Biochemist: The target is Dcm methylase, or possibly one domain of it. Its site spans several loops and short helices, mixing aromatic side chains with lysines.

Target sequence: MKAAIFLYDLTGIMAQPWIRNGYKCFCFDGQHPEGVTDADTNHVKVGMWLENDESTLDKIIDIIGDNEVKFVFGFPECTDLAVSGAVHFKKKLEADPECQIRATERAKFVQVVADHWNAPWGAENPVSVLATLWRKPDFNFHPYEYGGYLPSDDVHPLYPEYIAPRDAYPKKTCIWSGNGFLQPDKRAVIPEDGFSRQHKLLGGKSLKTKNIRSATPRGFAEAVFQTNGSVSFA

Starting minibinder: MKEKLKKMSDEELLDDLLIGFQEFQMADAPIMTEKGKKNFLEMLNDYKEELLKSKIDDEEKQEALSYIDYFKDKL

Folding the sequences together gives this model.
Amino acid sequence: MKAAIFLYDLTGIMAQPWIRNGYKCFCFDGQHPEGVTDADTNHVKVGMWLENDESTLDKIIDIIGDNEVKFVFGFPECTDLAVSGAVHFKKKLEADPECQIRATERAKFVQVVADHWNAPWGAENPVSVLATLWRKPDFNFHPYEYGGYLPSDDVHPLYPEYIAPRDAYPKKTCIWSGNGFLQPDKRAVIPEDGFSRQHKLLGGKSLKTKNIRSATPRGFAEAVFQTNGSVSFA
Amino acid sequence: MKEKLKKMSDEELLDDLLIGFQEFQMADAPIMTEKGKKNFLEMLNDYKEELLKSKIDDEEKQEALSYIDYFKDKL
């Protein structure tokens, strides 16, 4: 069966267009229930911590089984080990070195997984911290640049109070990619308010704030599938 | 915005400002309407007001204030 792998992916938003088009999608995240869960038709959640090592890769290969992986996408990010306390603000802007190293290893692991199947891959990070330690991003975008992939009467299905319709908000996002991944054509909408409702309304380190601020833009998810995917009938 | 910032510790205030700057990165500033520029300026002024009231040490406070002023000049 044609499959796609999503690494460091709690929400499954990037997977949704693939699922709807007949792909078996495996969403890996340490915060999922431990083991393998059939969450919905063609939506498999896998609870495990993902390290850039052969043991982790071997476990992923075993879980995928005989499925034919056609796409891999990951959301590598820093852990909450980021600097706290009375630290110089300028140094915070230069990013925590430990966070950069961890995010870089996570991004490299996305490529390692994809290379096993020679699959197109992408890795998303909201800040271009990886450029210093690894390489320049292949492109960047703001969510509003892909808002036109969503209906004109769009309402966010999970966070309608915090995420503008059609993803009409800015949040600089960088993409590293390989194995023939194609950047989608943009269909921009106008972010009328100039900054995100998430940033205006939410703050601090609560799980609610983290989940809402880190939600994958649905317009970009649709665009990625339309550009890199095809309808799959098993 | 002001009510969110008034509830923050000094560390949370600096972290929240950093997150905002990372999202809007000055070299790749998003397209802004006149409404958007006004809203963004108001946000920067709210941060400045709370920074001036804070107990953050003077060196760190001045660094944060200088980044706010730099970003205002880009609007």
């Amino acid at each position: 069966m044609k499959a796609a792998i999503f690494l460091y992916d709690l929400t499954g938003i990037m997977a949704q267009p693939w699922i709807r088009n007949g792909y078996k999608c495996f969403c890996f995240d340490g915060q999922h229930p431990e083991g393998v869960t059939d969450a919905d038709t063609n939506h498999v959640k896998v609870g495990m911590w993902l390290e850039n090592d052969e043991s982790t890769l071997d476990k992923i290969i075993d879980i995928i089984g005989d499925n034919e992986v056609k796409f891999v996408f990951g959301f590598p990010e820093c852990t909450d080990l980021a600097v706290s306390g009375a630290v110089h603000f300028k140094k915070k802007l230069e990013a925590d070195p430990e966070c950069q190293i961890r995010a870089t290893e996570r991004a490299k692991f996305v490529q390692v997984v994809a290379d096993h199947w020679n699959a197109p891959w992408g890795a998303e990070n909201p800040v271009s911290v990886l450029a210093t330690l690894w390489r320049k991003p292949d492109f960047n975008f703001h969510p509003y640049e892909y808002g036109g992939y969503l209906p004109s009467d769009d309402v966010h299905p999970l966070y309608p109070e915090y995420i503008a319709p059609r993803d009409a908000y800015p949040k600089k996002t960088c993409i590293w990619s390989g194995n023939g991944f194609l950047q989608p054509d943009k269909r921009a909408v106008i972010p009328e308010d100039g900054f995100s409702r998430q940033h205006k309304l939410l703050g601090g380190k609560s799980l609610k704030t983290k989940n809402i601020r880190s939600a994958t833009p649905r317009g970009f998810a649709e665009a990625v599938f339309q550009t890199n995917g095809s309808v799959s009938f098993a | 915005m002001k009510e969110k910032l008034k509830k923050m510790s000094d560390e949370e205030l600096l972290d929240d400002l950093l997150i905002g700057f990372q999202e809007f990165q000055m070299a790749d500033a998003p397209i802004m309407t006149e409404k958007g520029k006004k809203n963004f300026l108001e946000m920067l002024n709210d941060y400045k007001e709370e920074l001036l009231k804070s107990k953050i040490d003077d060196e760190e406070k001045q660094e944060a204030l200088s980044y706010i002023d730099y970003f205002k000049d880009k609007l």

What kind of evidence do we have?

Structural biologist: Every structure and outcome is computed, with no experimental confirmation.

Biochemist: The first trial is Q25->G/E63->D. Binder Q25 rests against target K172, and binder E63 against target K90. Is predicted binding stronger or weaker?

Structural biologist: Stronger, so this becomes the parent sequence. G25 only grazes K172, D63 forms a salt bridge with K90, and binder D28 gains a hydrogen bond to target N140. Better charge pairing or a freer loop could be responsible.

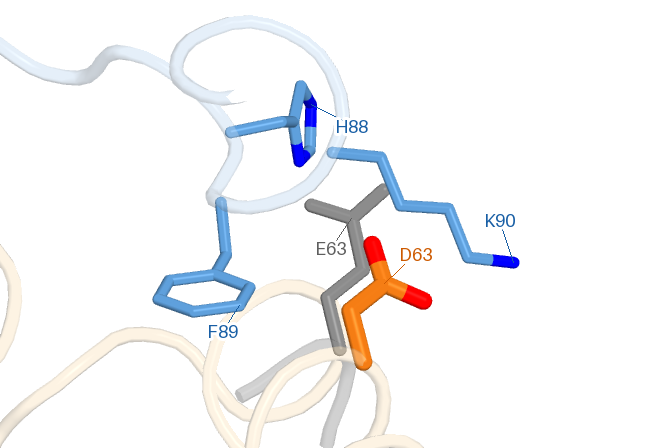
E63->D beside target H88, F89 and K90, with the old side chain gray, the new one orange and target residues blue. The close-ups each come from a single predicted structure, whose polar contacts are dashed; the text follows the consensus of the predictions, so the two can differ.

Biochemist: What's the predicted outcome of G25->Y, replacing that glycine near target K172?

Structural biologist: A reduction in binding. Y25 finds no lasting partner, and binder D28 loses target N140. The loop may prefer glycine's flexibility.

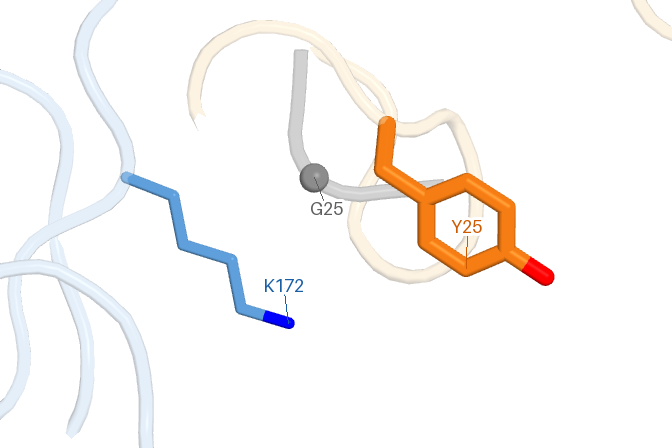
G25->Y near target K172.

Biochemist: Binder Q22 touches target V127, while binder D28 hydrogen-bonds to target N140 and H142 and pairs with K172. Does Q22->K/D28->E help, hurt or neither?

Structural biologist: It hurts predicted binding badly. K22 adds target L81, but E28 keeps only the salt bridge. Glutamate may be too long for aspartate's hydrogen bonds, though either mutation could contribute.

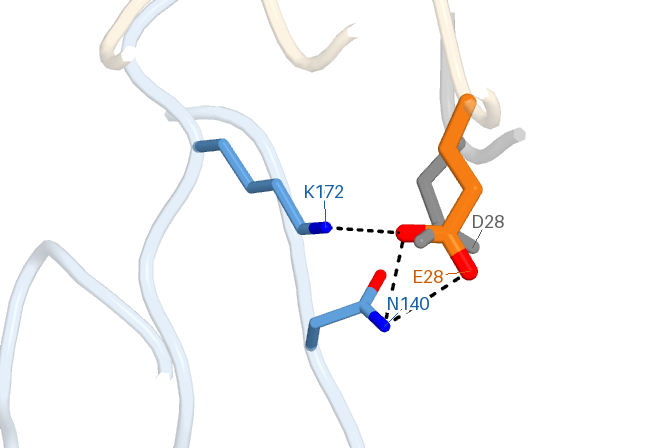
D28->E with target N140 and K172.

Biochemist: Binder M26 has no persistent target contact. What does M26->N do?

Structural biologist: It leaves predicted binding about unchanged. N26 has no partner either, which probably explains the tolerance.

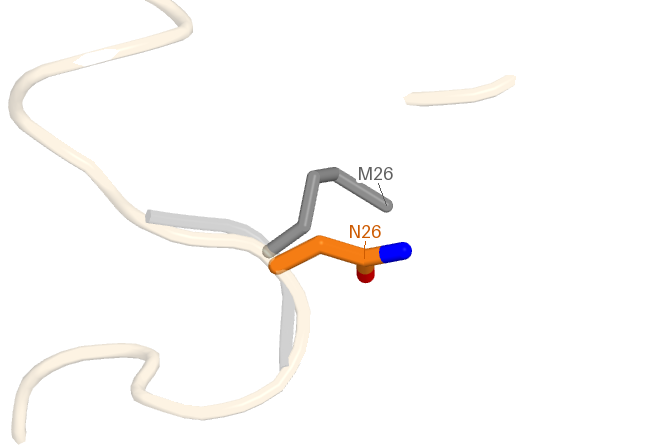
M26->N, with no target residue close enough to draw.

Biochemist: Binder P30 lies against target H142, Y144 and P170, and binder A64 against target F89. Predict the consequence of P30->H/A64->L.

Structural biologist: Probably much weaker engagement. Neither new residue holds a contact, and binder L14 and L17 leave F89. Larger side chains may not fit one or both spots.

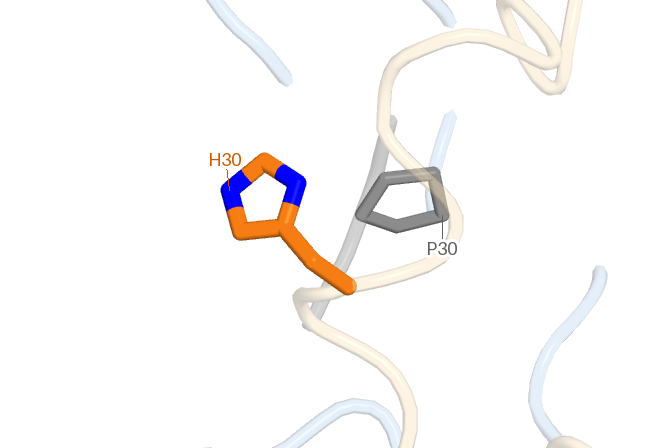
P30->H, with the old binder laid onto the new pose and no target residue within drawing range.

Biochemist: Binder E11 skims the target around G85, and binder L14 packs against target F89. Might E11->D/L14->D bind more poorly?

Structural biologist: Yes, far poorer binding is expected, and no reliable pose emerges. Putting a charge against an aromatic ring is a plausible cause, but the mutations aren't separated.

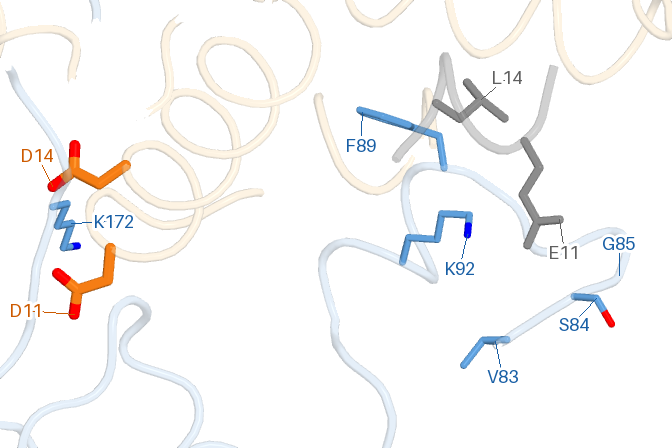
E11->D/L14->D laid onto the earlier design's pose, near target G85, F89 and K92.

Biochemist: Binder E23 touches target K171 and makes a backbone hydrogen bond with K172, while binder P30 sits by target Y144. Is E23->Q/P30->W stronger or weaker?

Structural biologist: Much weaker, by prediction. Q23 keeps the backbone bond and meets target P126, but W30 loses proline's contacts. Bulk at 30 or the lost charge could explain it.

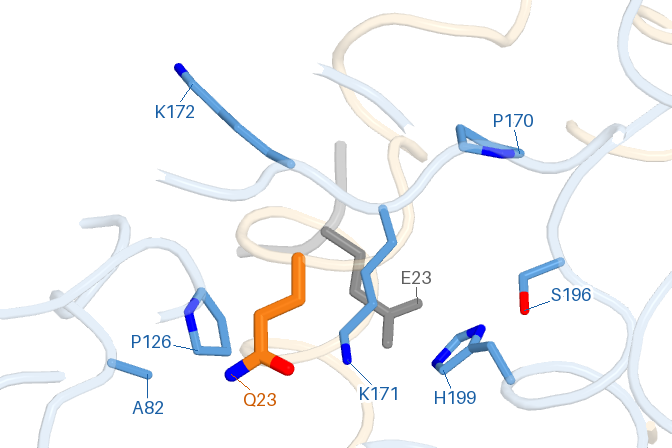
E23->Q among target P126, K171 and K172.

Biochemist: Binder F24 brushes target H142, and binder F40 leans on target F195. What's the outcome of F24->N/F40->Y?

Structural biologist: A predicted reduction. N24 hydrogen-bonds to target H199, but Y40 hardly reaches F195, and binder F21 leaves target F89. The binder seems to shift, and this pair alone can't say which mutation is responsible.

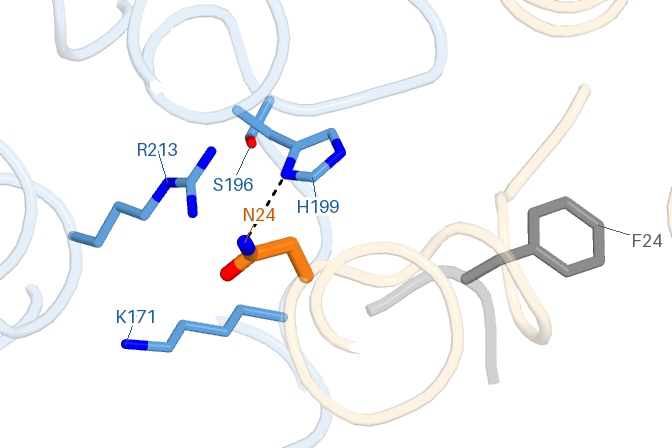
F24->N near target H199, with the old binder laid onto the new pose.

Biochemist: How would you rate P30->L, at the proline against target H142, Y144 and P170?

Structural biologist: It hurts greatly in the prediction, leaving no trustworthy pose. Histidine, tryptophan and leucine all appear in much poorer variants, and leucine acts alone here. Proline's compact, rigid ring probably both fits the surface and shapes the loop.

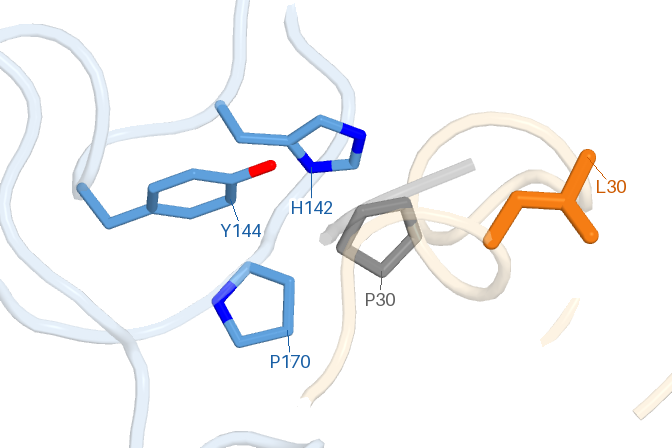
P30->L laid onto the earlier design's pose, beside target H142, Y144 and P170.

Biochemist: Binder E60 contacts target V87, H88 and F89. Explain what E60->K does.

Structural biologist: It impairs predicted binding. K60 makes no stable contact, and binder L14 and L17 lose F89. A positive charge may suit this lysine-rich stretch of the target poorly.

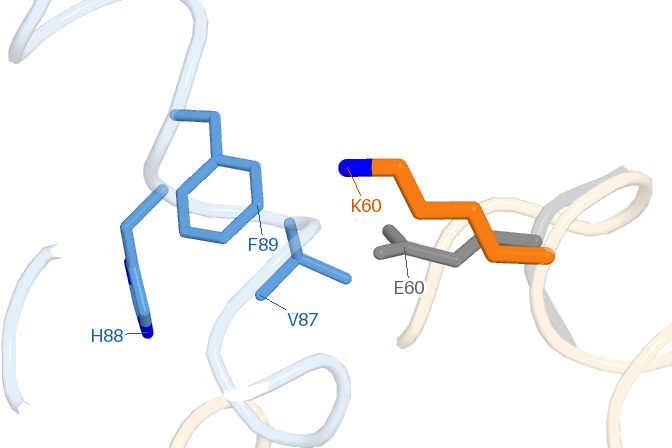
E60->K with target V87, H88 and F89.

Biochemist: What do you predict for F40->Y alone, at the ring that rests on target F195?

Structural biologist: Probably stronger engagement, and it joins the parent sequence. Y40 contacts both G194 and F195 of the target, and binder M1 also reaches F195. Tyrosine seems to extend the aromatic packing. That points to F24->N as the liability in the earlier pair.

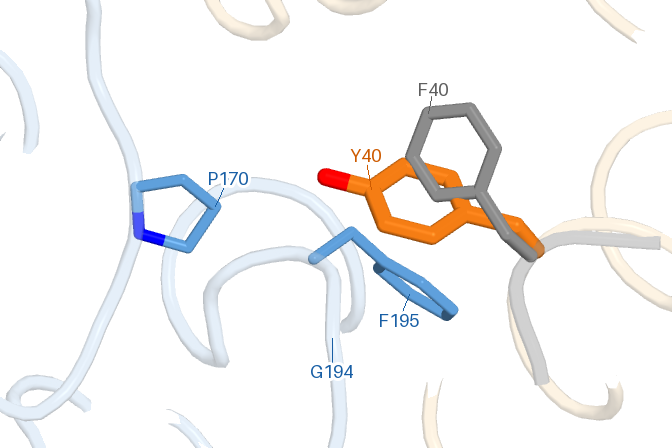
F40->Y beside target P170, G194 and F195.

Biochemist: Might E23->D bind more poorly, given binder E23's contacts with target K171 and K172?

Structural biologist: No, predicted binding is similar, so E23 stays. D23 preserves both contacts and adds a salt bridge to target R213, without evident benefit. Either acid seems to fit.

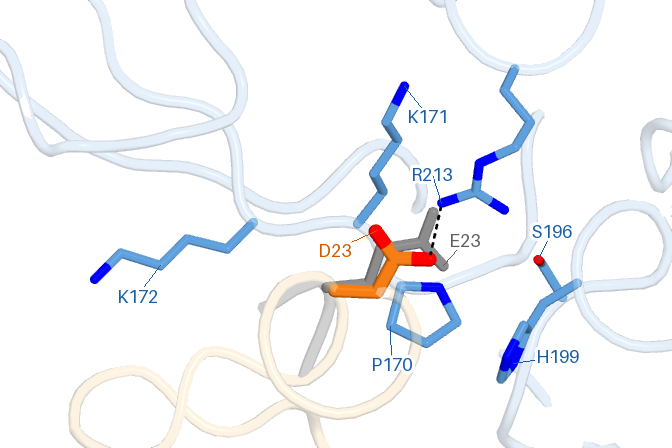
E23->D with target K171, K172 and R213.

Biochemist: Q22->Y replaces the binder glutamine against target V127. Stronger or weaker?

Structural biologist: Neither; the predictions are about equal, and Q22 stays. Y22 moves to target V83 and S84, while binder D15 trades target K92 for H88. Gains and losses may cancel.

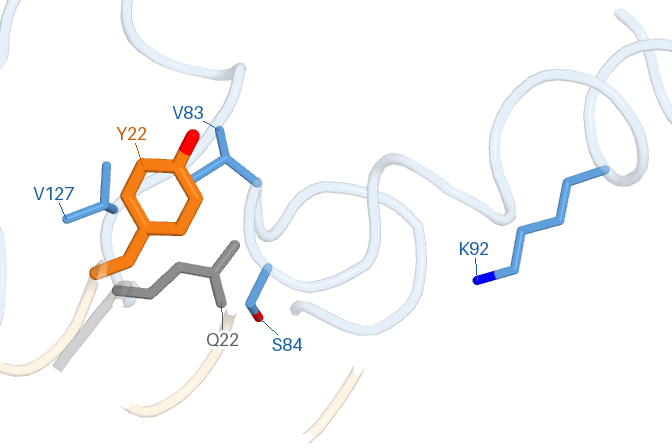
Q22->Y among target V83, S84, K92 and V127.

Biochemist: Binder G25 sits near target K172, and binder K35 forms a salt bridge with target D193. What's the outcome of G25->D/K35->Y?

Structural biologist: A large predicted reduction, with no dependable pose. Restricting the loop, removing the bridge, or both could be the cause.

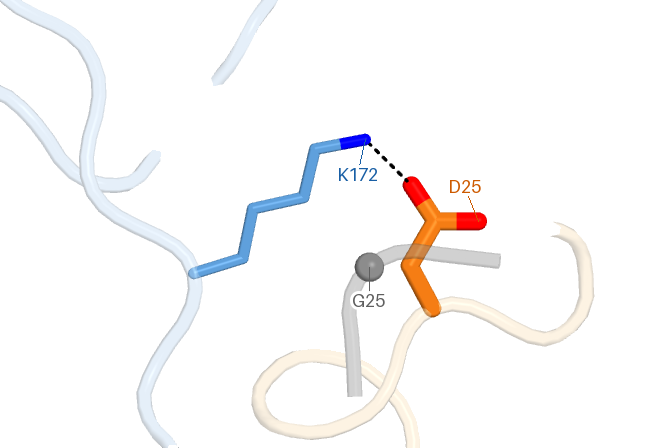
G25->D near target K172.

Biochemist: Rate K35->L/Y67->F. Binder K35 pairs with target D193, and binder Y67 lies against target F89 and L93.

Structural biologist: It hurts predicted binding severely. L35 scarcely meets D193, and F67 keeps only F89. Both variants lacking K35 fare badly, suggesting that its charge matters, although each carries another mutation.

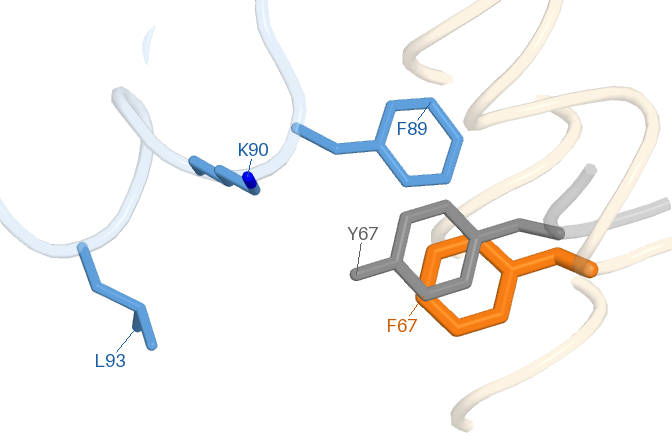
Y67->F with target F89, K90 and L93.

Biochemist: Binder L18 packs against target F89, K92 and L93, and binder Y47 hydrogen-bonds to target H199. What does L18->A/Y47->S do?

Structural biologist: It greatly impairs predicted binding. A18 retains only K92, and S47 loses H199. Both side chains are probably too short, though their shares of the loss are unknown.

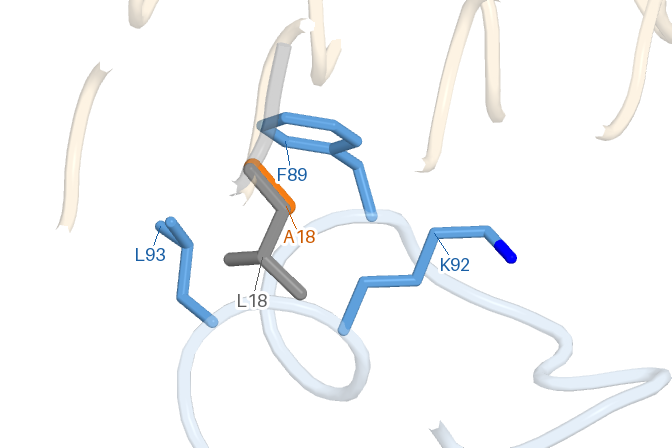
L18->A beside target F89, K92 and L93.

Biochemist: Which design comes out best overall?

Structural biologist: The one carrying Q25->G/F40->Y/E63->D. It has a confidently modelled interface and far better predicted binding than the start.

Final sequence: MKEKLKKMSDEELLDDLLIGFQEFGMADAPIMTEKGKKNYLEMLNDYKEELLKSKIDDEEKQDALSYIDYFKDKL

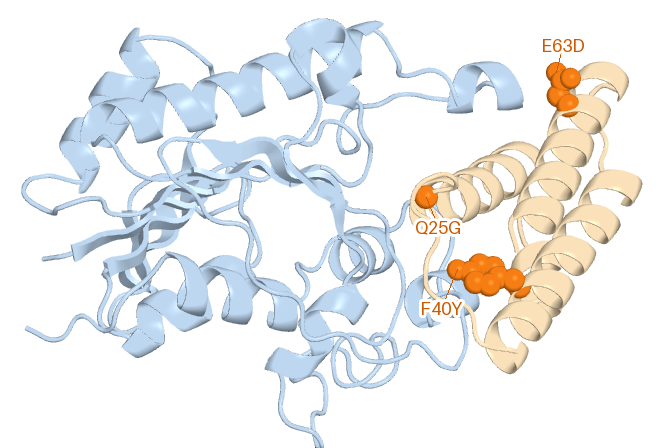
The final complex, with the target pale blue, the binder pale orange and side chains that differ from the start as orange spheres.

Biochemist: So what does this target want from a binder?

Structural biologist: The predictions favor nonpolar cover for the target's F89 and L93 patch, supplied by binder L14, L17, L18, A64 and Y67, with acids nearby at binder 60 and 63. In the binder's loop, they favor glycine at 25, aspartate at 28 facing target N140 and K172, and proline at 30 against target H142, Y144 and P170. Further along, they favor binder K35 opposite target D193, tyrosine at 40 on target G194 and F195, and binder Y47 at target H199.

The clearest things to avoid are replacing binder P30, putting a bulky ring at 25 and reversing the charge at 60. Paired mutations argue less directly against charge at 14, asparagine at 24, a longer acid at 28, losing K35, and shrinking 18 or 47. Binder positions 22, 23 and 26 each tolerate a substitution with little predicted effect.